# Fitting a helical minibinder to a YlbF family regulator

The target, a YlbF family regulator from Clostridiaceae (possibly one domain of it): MSVQQTARALVRDIKSTKEFAELKRAKADIEKYKDLKEEIERFQRKQMEIFSGNRSKRESERLAAQLDQEFKSFSRNPQVNRFIRAGKNFNNMMSKLYKEINNQLDSELK

The starting binder, 74 residues long: EEEEEDEEEVAELEKLEKVMFKVAEEGPGKSTFLAFFYLFLADVLIKSDNPELVLIYLRYAAELEEYIAEKKKR

Structure prediction before any mutation:
Amino acid sequence: MSVQQTARALVRDIKSTKEFAELKRAKADIEKYKDLKEEIERFQRKQMEIFSGNRSKRESERLAAQLDQEFKSFSRNPQVNRFIRAGKNFNNMMSKLYKEINNQLDSELK
Amino acid sequence: EEEEEDEEEVAELEKLEKVMFKVAEEGPGKSTFLAFFYLFLADVLIKSDNPELVLIYLRYAAELEEYIAEKKKR
Repeated sequence: MSVQQTARALVRDIKSTKEFAELKRAKADIEKYKDLKEEIERFQRKQMEIFSGNRSKRESERLAAQLDQEFKSFSRNPQVNRFIRAGKNFNNMMSKLYKEINNQLDSELK
Repeated sequence: EEEEEDEEEVAELEKLEKVMFKVAEEGPGKSTFLAFFYLFLADVLIKSDNPELVLIYLRYAAELEEYIAEKKKR
């Protein structure tokens, strides 16, 4: 039994959680509406462009604040809101899992 | 092949890490924006079975939560 085999089993378990299933359903629900799918993809590209571009910190923060205002309106859509909550819940689960792994590694190193 | 796709996904995650740190310093309105950032990272995992990407995501999720918790104090 290798660490890589165990890691693949962990990925399968993560993808079997209720948190992951809800994330997939929320994304699929958005994809039923081409306009929503396109807006999410456009919003994601704008986010990446703001922080990946060759811009000053001040300009990036200004553009991010502008995008945050647009996000508030966008997030009122029920499908988008569901997607955001699903992502947050999934991230909380992932963070707790990482902390559990670190706790077990720390106990072995001590 | 799969190795080329993995390298591109890792590069994408590195770009997201930069965005994560820049976004995570803000208050409650930025927390909503940050939740959308979490969704973007989760979307990568939906498309991939690569254990290395999952482990990277696990690390980023924990670092982000700690960073947010530290910022909440001040």

The site spreads across the target's helices. Binder helix 1 rests on target M48 and F51. Helix 2 runs past target F43, F71, F83 and I84 and reaches L23 and K27, while helix 3 covers target V11, M94 and Y98.

Every structure and every change in binding here is computed rather than measured. Each variant is compared with the parent sequence, meaning the best design so far, and its replacements carry forward only if it becomes the new parent.

## Helix 2 and its neighbours

The first change to the binder is F36→N + V54→A + Y57→H. The predicted outcome is a decline in binding. No reliable pose emerges, so only the old contacts offer clues. Binder F36 sits against target F43, Q44, F71 and I84, V54 touches target V11, and Y57 covers target F90 and M94 while hydrogen bonding to N91. Each replacement removes nonpolar surface, a plausible shared cost.

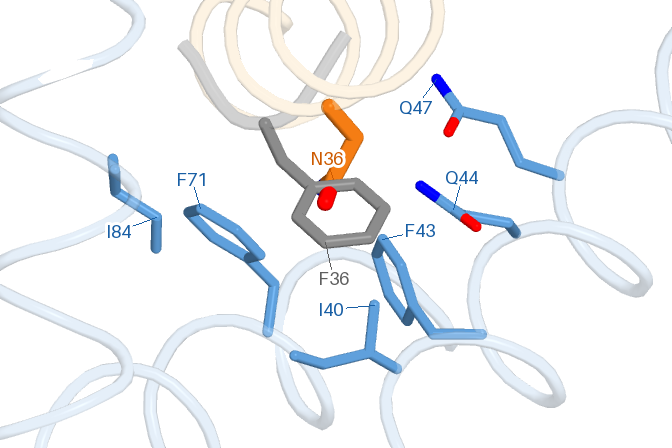
F36→N near target F43, Q44, F71 and I84, with the old side chain in gray, the new one in orange and target residues in blue. In every panel, a dashed line is a polar contact in that particular model; some don't hold up in repeat predictions, and the text doesn't count them.

Introduce K30→S + F40→Q + A61→V and what you get is a predicted improvement. In the binder's loop, S30 hydrogen bonds to target D68, which the lysine only grazed. Q40 stays against target Q44 and adds a hydrogen bond to Q47, while V61 gives up alanine's packing on target S95. Polar partners may suit these polar spots, though the credit can't be divided. This becomes the parent sequence.

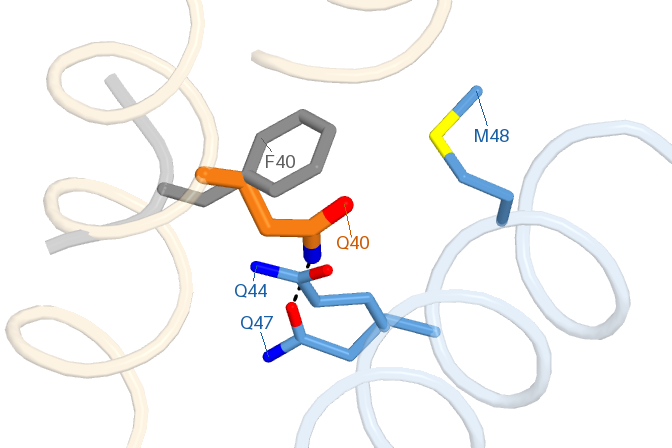
F40→Q beside target Q44, Q47 and M48.

My read on E26→Y + A35→G + L39→A: probably no real difference in predicted affinity. The tyrosine loses glutamate's hydrogen bond to target S60 but spreads onto F51 and E61. Meanwhile, both smaller helix 2 residues draw back from target I84. Gains and losses may cancel, and the parent stays.

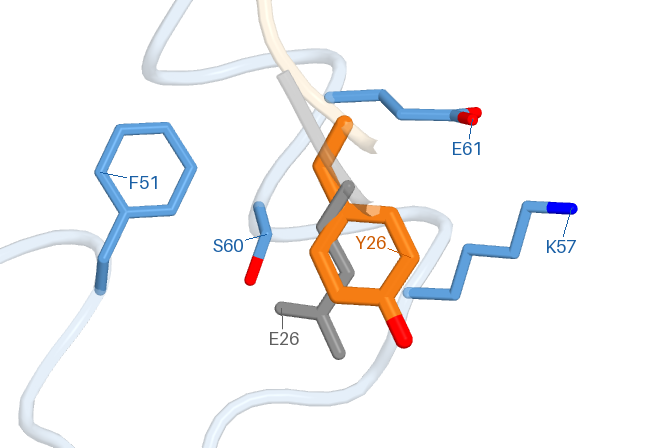
E26→Y among target F51, K57, S60 and E61.

## The loops and the target's aromatic patch

The L16→Y + P28→T + S48→R variant's predicted affinity sinks far below the parent's. Its pose is too uncertain to interpret. In the parent, binder L16 touches target M48, P28 lies on target A64 and D68, and the backbone of S48 hydrogen bonds to target K15. Losing proline's rigidity or putting arginine near that lysine could each hurt.

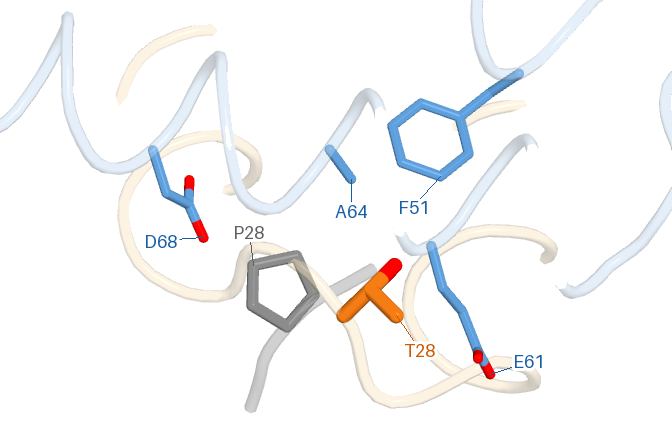
P28→T with target F51, E61, A64 and D68.

Next the binder receives T32→A + F36→L + Y38→F, and the computed outcome is an improvement. Binder A32 still meets target F71, and F38 still meets target N91. L36 keeps the ring's contacts with target F43, Q44 and F71 and adds Q47, which also gains a backbone hydrogen bond with binder F37. Trimmer side chains may let helix 2 settle more comfortably. All three pass into the new parent sequence.

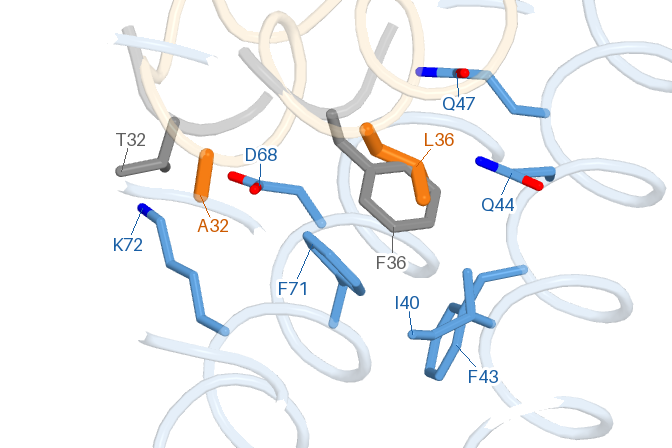
F36→L + T32→A near target F43, Q44, Q47 and F71.

With L39→F + Q40→A + E65→D, you get a decline in predicted binding. The phenylalanine keeps target F83 but loses I84. Alanine leaves target M48 and hardly reaches Q44, and aspartate, one carbon shorter than glutamate, drops the hydrogen bond to target S95. Reach seems to matter, though any of these losses could dominate.

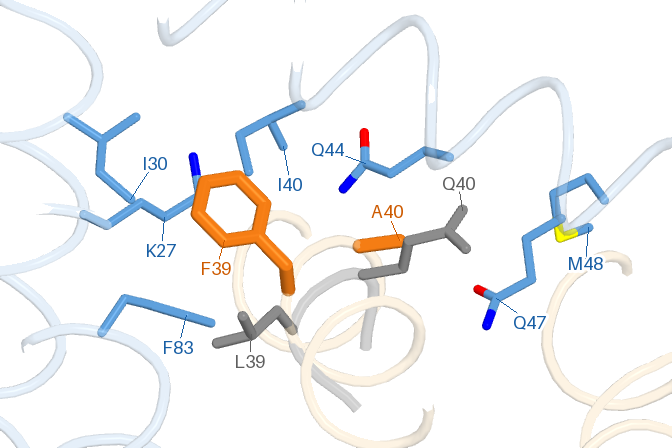
L39→F + Q40→A near target Q44, Q47, M48 and F83.

For F37→I + F38→L + V54→A, the prediction is a loss in affinity. Binder positions 37 and 38 retain their contacts with target Q47 and N91, while A54 keeps target V11 but no longer reaches I14. That thinner packing is one suspect. Removing two rings could also disturb the binder's own core.

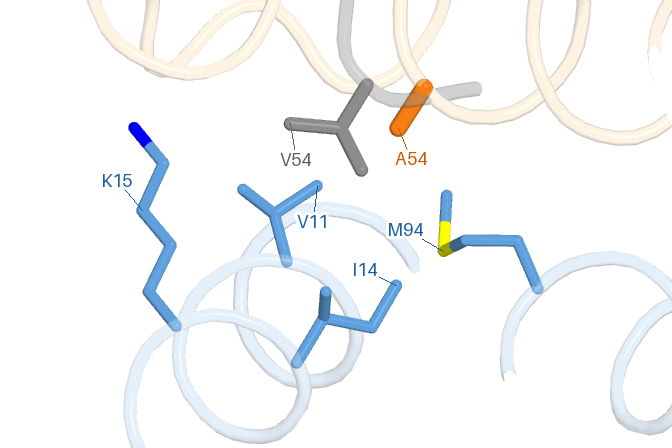
V54→A facing target V11, I14, K15 and M94.

## Around the end of helix 1

The G29→K variant's modelled affinity falls below the parent's. Neither residue makes a lasting contact with the target, so the interface doesn't explain the drop. Glycine allows backbone angles that other residues resist, and this binder loop may need them.

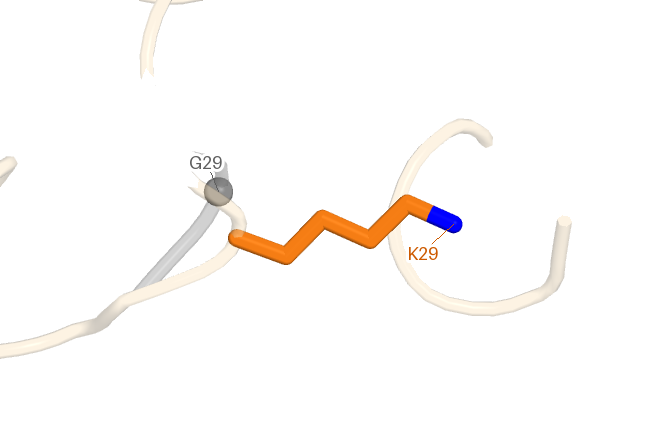
G29→K, with no target residue close enough to be drawn.

Change the binder by P28→S + D43→P + A62→I, and the predicted outcome is a steep decline. No trustworthy pose remains. The replacements remove the proline resting on target A64 and D68, the salt bridge to target K27, and the small side chain against target Y98. A proline within helix 2 also interrupts backbone hydrogen bonding, making it a natural suspect.

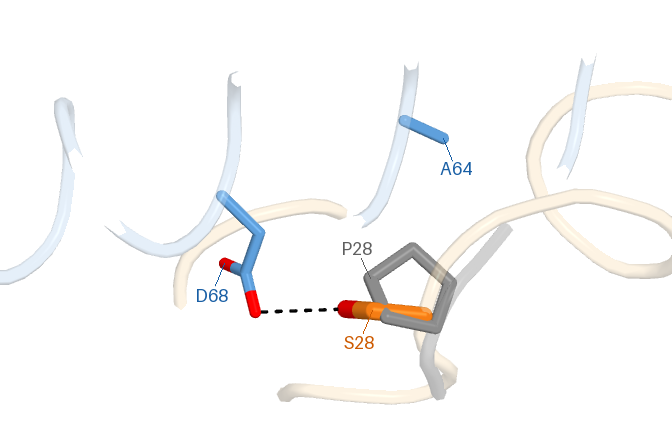
P28→S beside target A64 and D68.

Introduce V23→N and you get a large drop in predicted binding. Asparagine still touches target F51, but it presents a polar amide where valine offered hydrocarbon. Covering that amide without a hydrogen-bond partner is probably costly. Binder E25 also loses its salt bridge to target K57. Because this replacement comes alone, it makes a strong case for a nonpolar residue here.

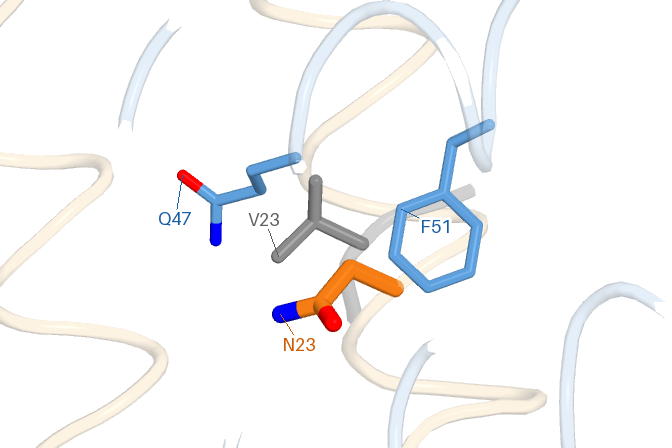
V23→N next to target Q47 and F51.

## The target's L23 and K57 surfaces

My read on A42→Q: probably a gain in computed affinity. Alanine only brushes target L23, whereas glutamine is long enough to lie against it. Binder V23 also picks up target Q47, although contacts with target K88 disappear. Filling the space beside L23 is the likeliest benefit, and this variant becomes the parent sequence.

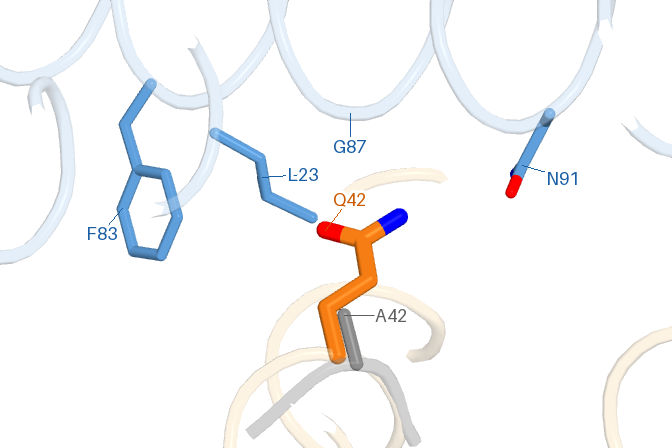
A42→Q among target L23, F83, G87 and N91.

The E26→F + L45→A + R59→Q variant's predicted affinity lands far below the parent's. F26 adds contacts with target F51 and E61, and Q59 reaches target Y98. However, A45 loses both the packing on target F90 and the backbone hydrogen bond to target K15, and neighbouring binder I46 slips off target K24 and K27. The end of helix 2 appears to lose its anchor.

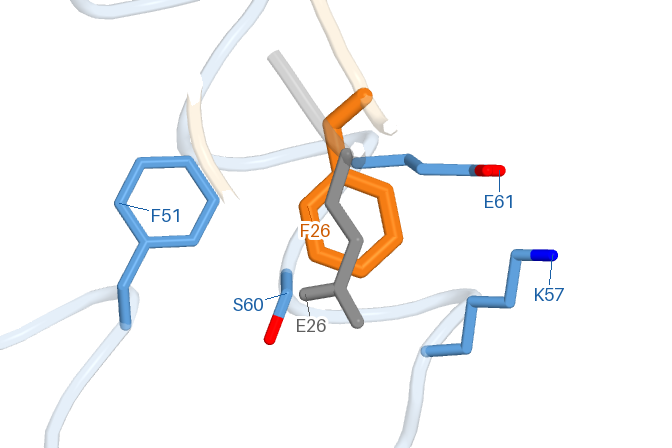
E26→F with target F51, K57, S60 and E61.

Another change, E25→Q + E26→F + Q42→A, yields a sharp decline in modelled binding. Binder positions 25 and 26 both lose their negative charge and their contact with target K57, with the ring lying on target F51, S60 and E61 instead. A42 again falls short of target L23. That reversal probably contributes, but its share can't be separated from the rest.

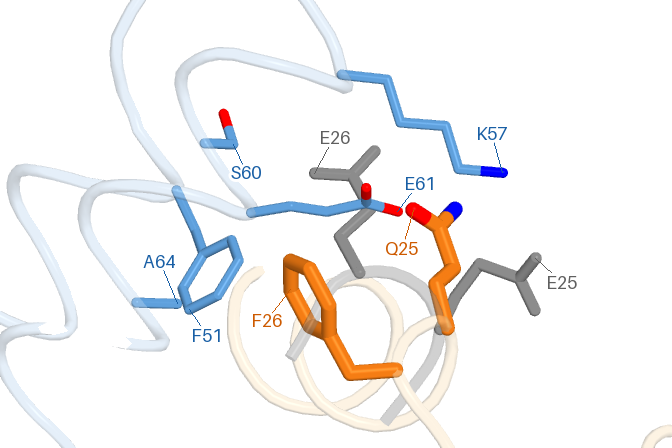
E26→F + E25→Q near target F51, K57, S60, E61 and A64.

## The target's F43, Y98 and K27 surfaces

Put in L36→M and you get essentially no shift in predicted binding. Methionine keeps target F43 and F71, reaches I40 and I84, and makes a backbone hydrogen bond to Q44, while binder A35 and I46 give up contacts. This patch seems to accept either flexible, nonpolar side chain. The parent keeps its leucine.

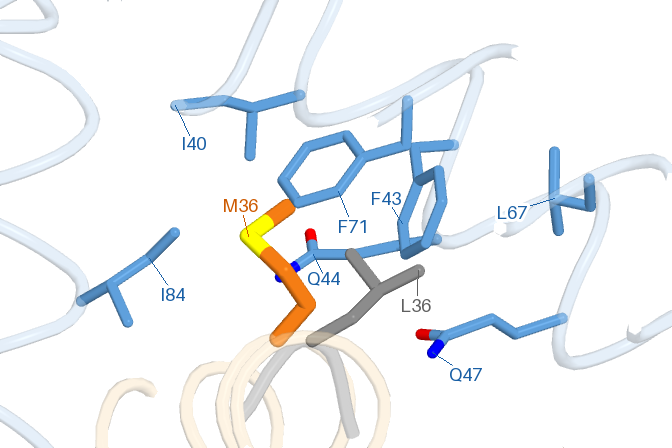
L36→M among target I40, F43, Q44, F71 and I84.

For L58→H, I read the prediction as a loss in affinity. Histidine preserves the contacts with target M94 and Y98 and even hydrogen bonds to the Y98 backbone, but binder E65 loses its salt bridge to target K99. The new bond apparently doesn't compensate for placing a polar ring on a greasy surface.

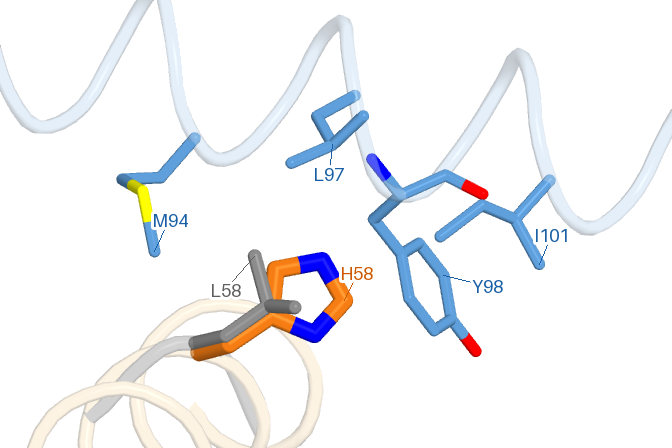
L58→H against target M94, L97, Y98 and I101.

The K47→S variant's computed affinity stays about level with the parent's. Serine removes a positive charge near target K27 and makes no stable contact of its own. The repulsion may be weak to begin with, since lysines can flex apart in water. The parent is unchanged.

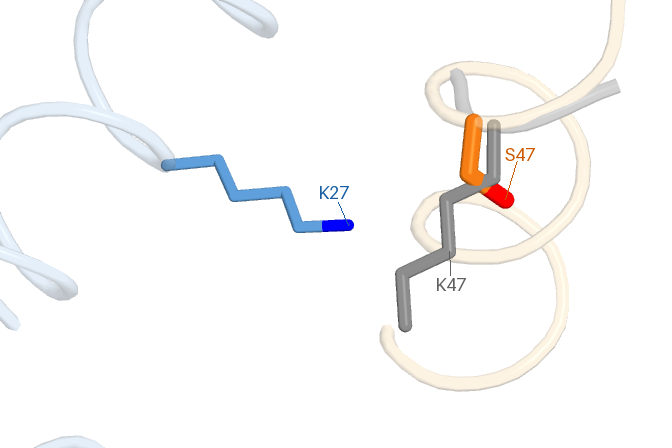
K47→S near target K27.

## Across the interface

The binder now takes P28→Y + I46→V + E65→R, and the predicted result is a large decline. Tyrosine leaves target D68 for F51, S60 and E61. Valine, shorter than isoleucine, loses target F20 and K27. Arginine finds a hydrogen bond to target N92 but forfeits glutamate's bonds to S95 and K99. The new contacts seem a poor trade for the old.

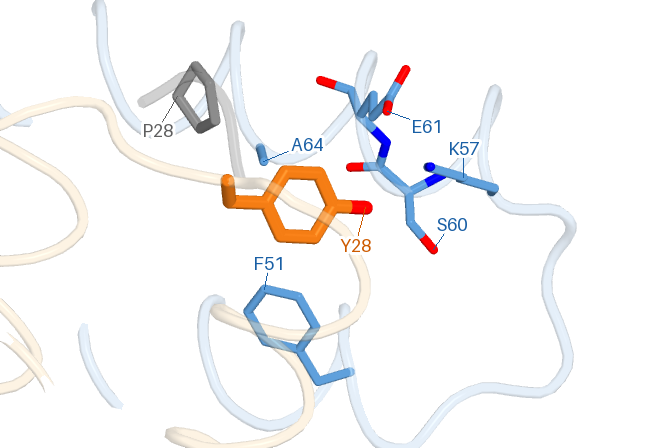
P28→Y near target F51, S60, E61 and A64, with the old binder laid onto the new pose.

Introduce A32→I + L36→F + D43→R and predicted binding declines. The larger residues at 32 and 36 leave target F71 and meet F74, among others, suggesting that helix 2 has shifted. Arginine trades the salt bridge to target K27 for a hydrogen bond to target Q44. Added bulk, reversed charge or both could be responsible.

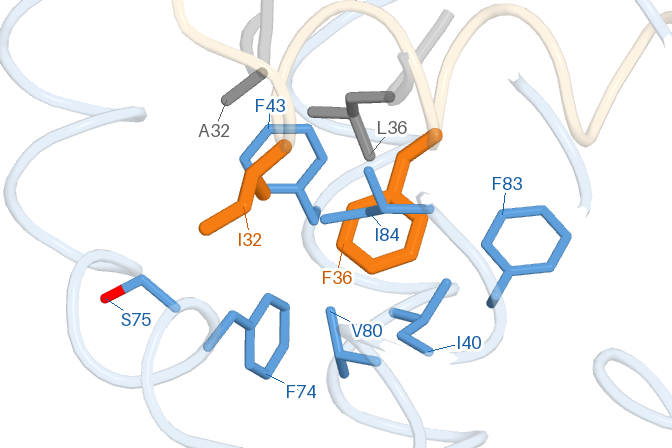
L36→F + A32→I near target F43, F74, S75, V80 and F83.

My read on K22→Y + E26→A + D43→N: probably a large loss in predicted affinity. Tyrosine sits on target F51 as lysine did. Alanine lets go of target K57, and asparagine touches target K27 but cannot form the salt bridge. Removing two acids that face target lysines is a plausible cause, though neither is tested alone.

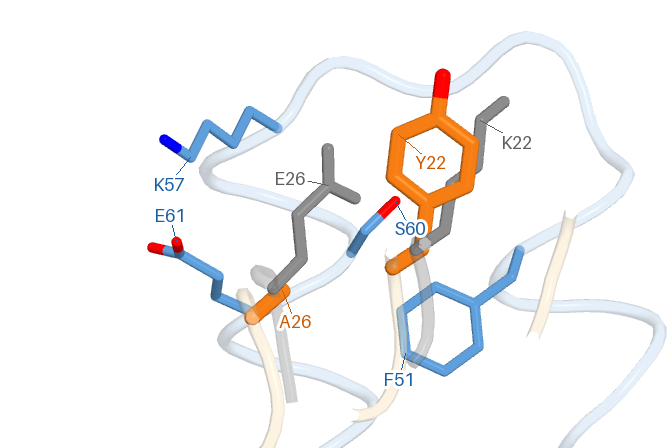
E26→A + K22→Y beside target F51, K57, S60 and E61.

## What this target wants

The best design carries K30→S + T32→A + F36→L + Y38→F + F40→Q + A42→Q + A61→V. It is predicted to bind far better than the starting design, and its interface is modelled with confidence.

Its sequence: EEEEEDEEEVAELEKLEKVMFKVAEEGPGSSAFLALFFLQLQDVLIKSDNPELVLIYLRYVAELEEYIAEKKKR

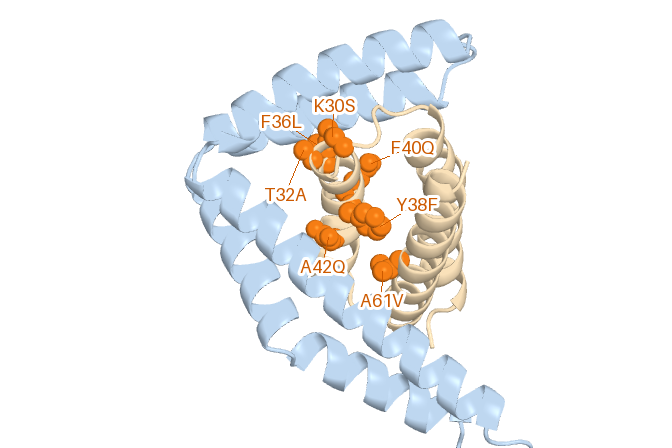
The final complex, with the target in pale blue, the binder in pale orange and side chains that differ from the start as orange spheres.

The predictions favor nonpolar side chains on the target's greasy surfaces. Single replacements give the clearest evidence: valine at binder position 23 against target F51, leucine or methionine at 36 against target F43 and F71, and leucine at 58 against target M94 and Y98. They also favor glutamine over alanine at 42, to reach target L23, and glycine over lysine at 29 in the loop.

Binder F33 makes broad contact around target F51 and L67, though it is never varied. Grouped replacements give softer support to a small residue at 32, and to binder L45, I46 and V54, which cover target F90, F20 and I14 respectively.

At the polar spots, the predictions favor matched partners: binder S30 for target D68, Q40 for target Q44, D43 for target K27, and E65 for target S95 and K99. Every variant that replaces binder P28, D43 or E65 is predicted to bind worse, though always with other changes alongside.

The moves to avoid, going by these predictions, are putting polar groups on hydrophobic patches, shortening the side chains at the end of helix 2, and disturbing the loop's proline and glycine. An extra contact is no guarantee of a predicted gain, especially when it comes at the cost of an existing one.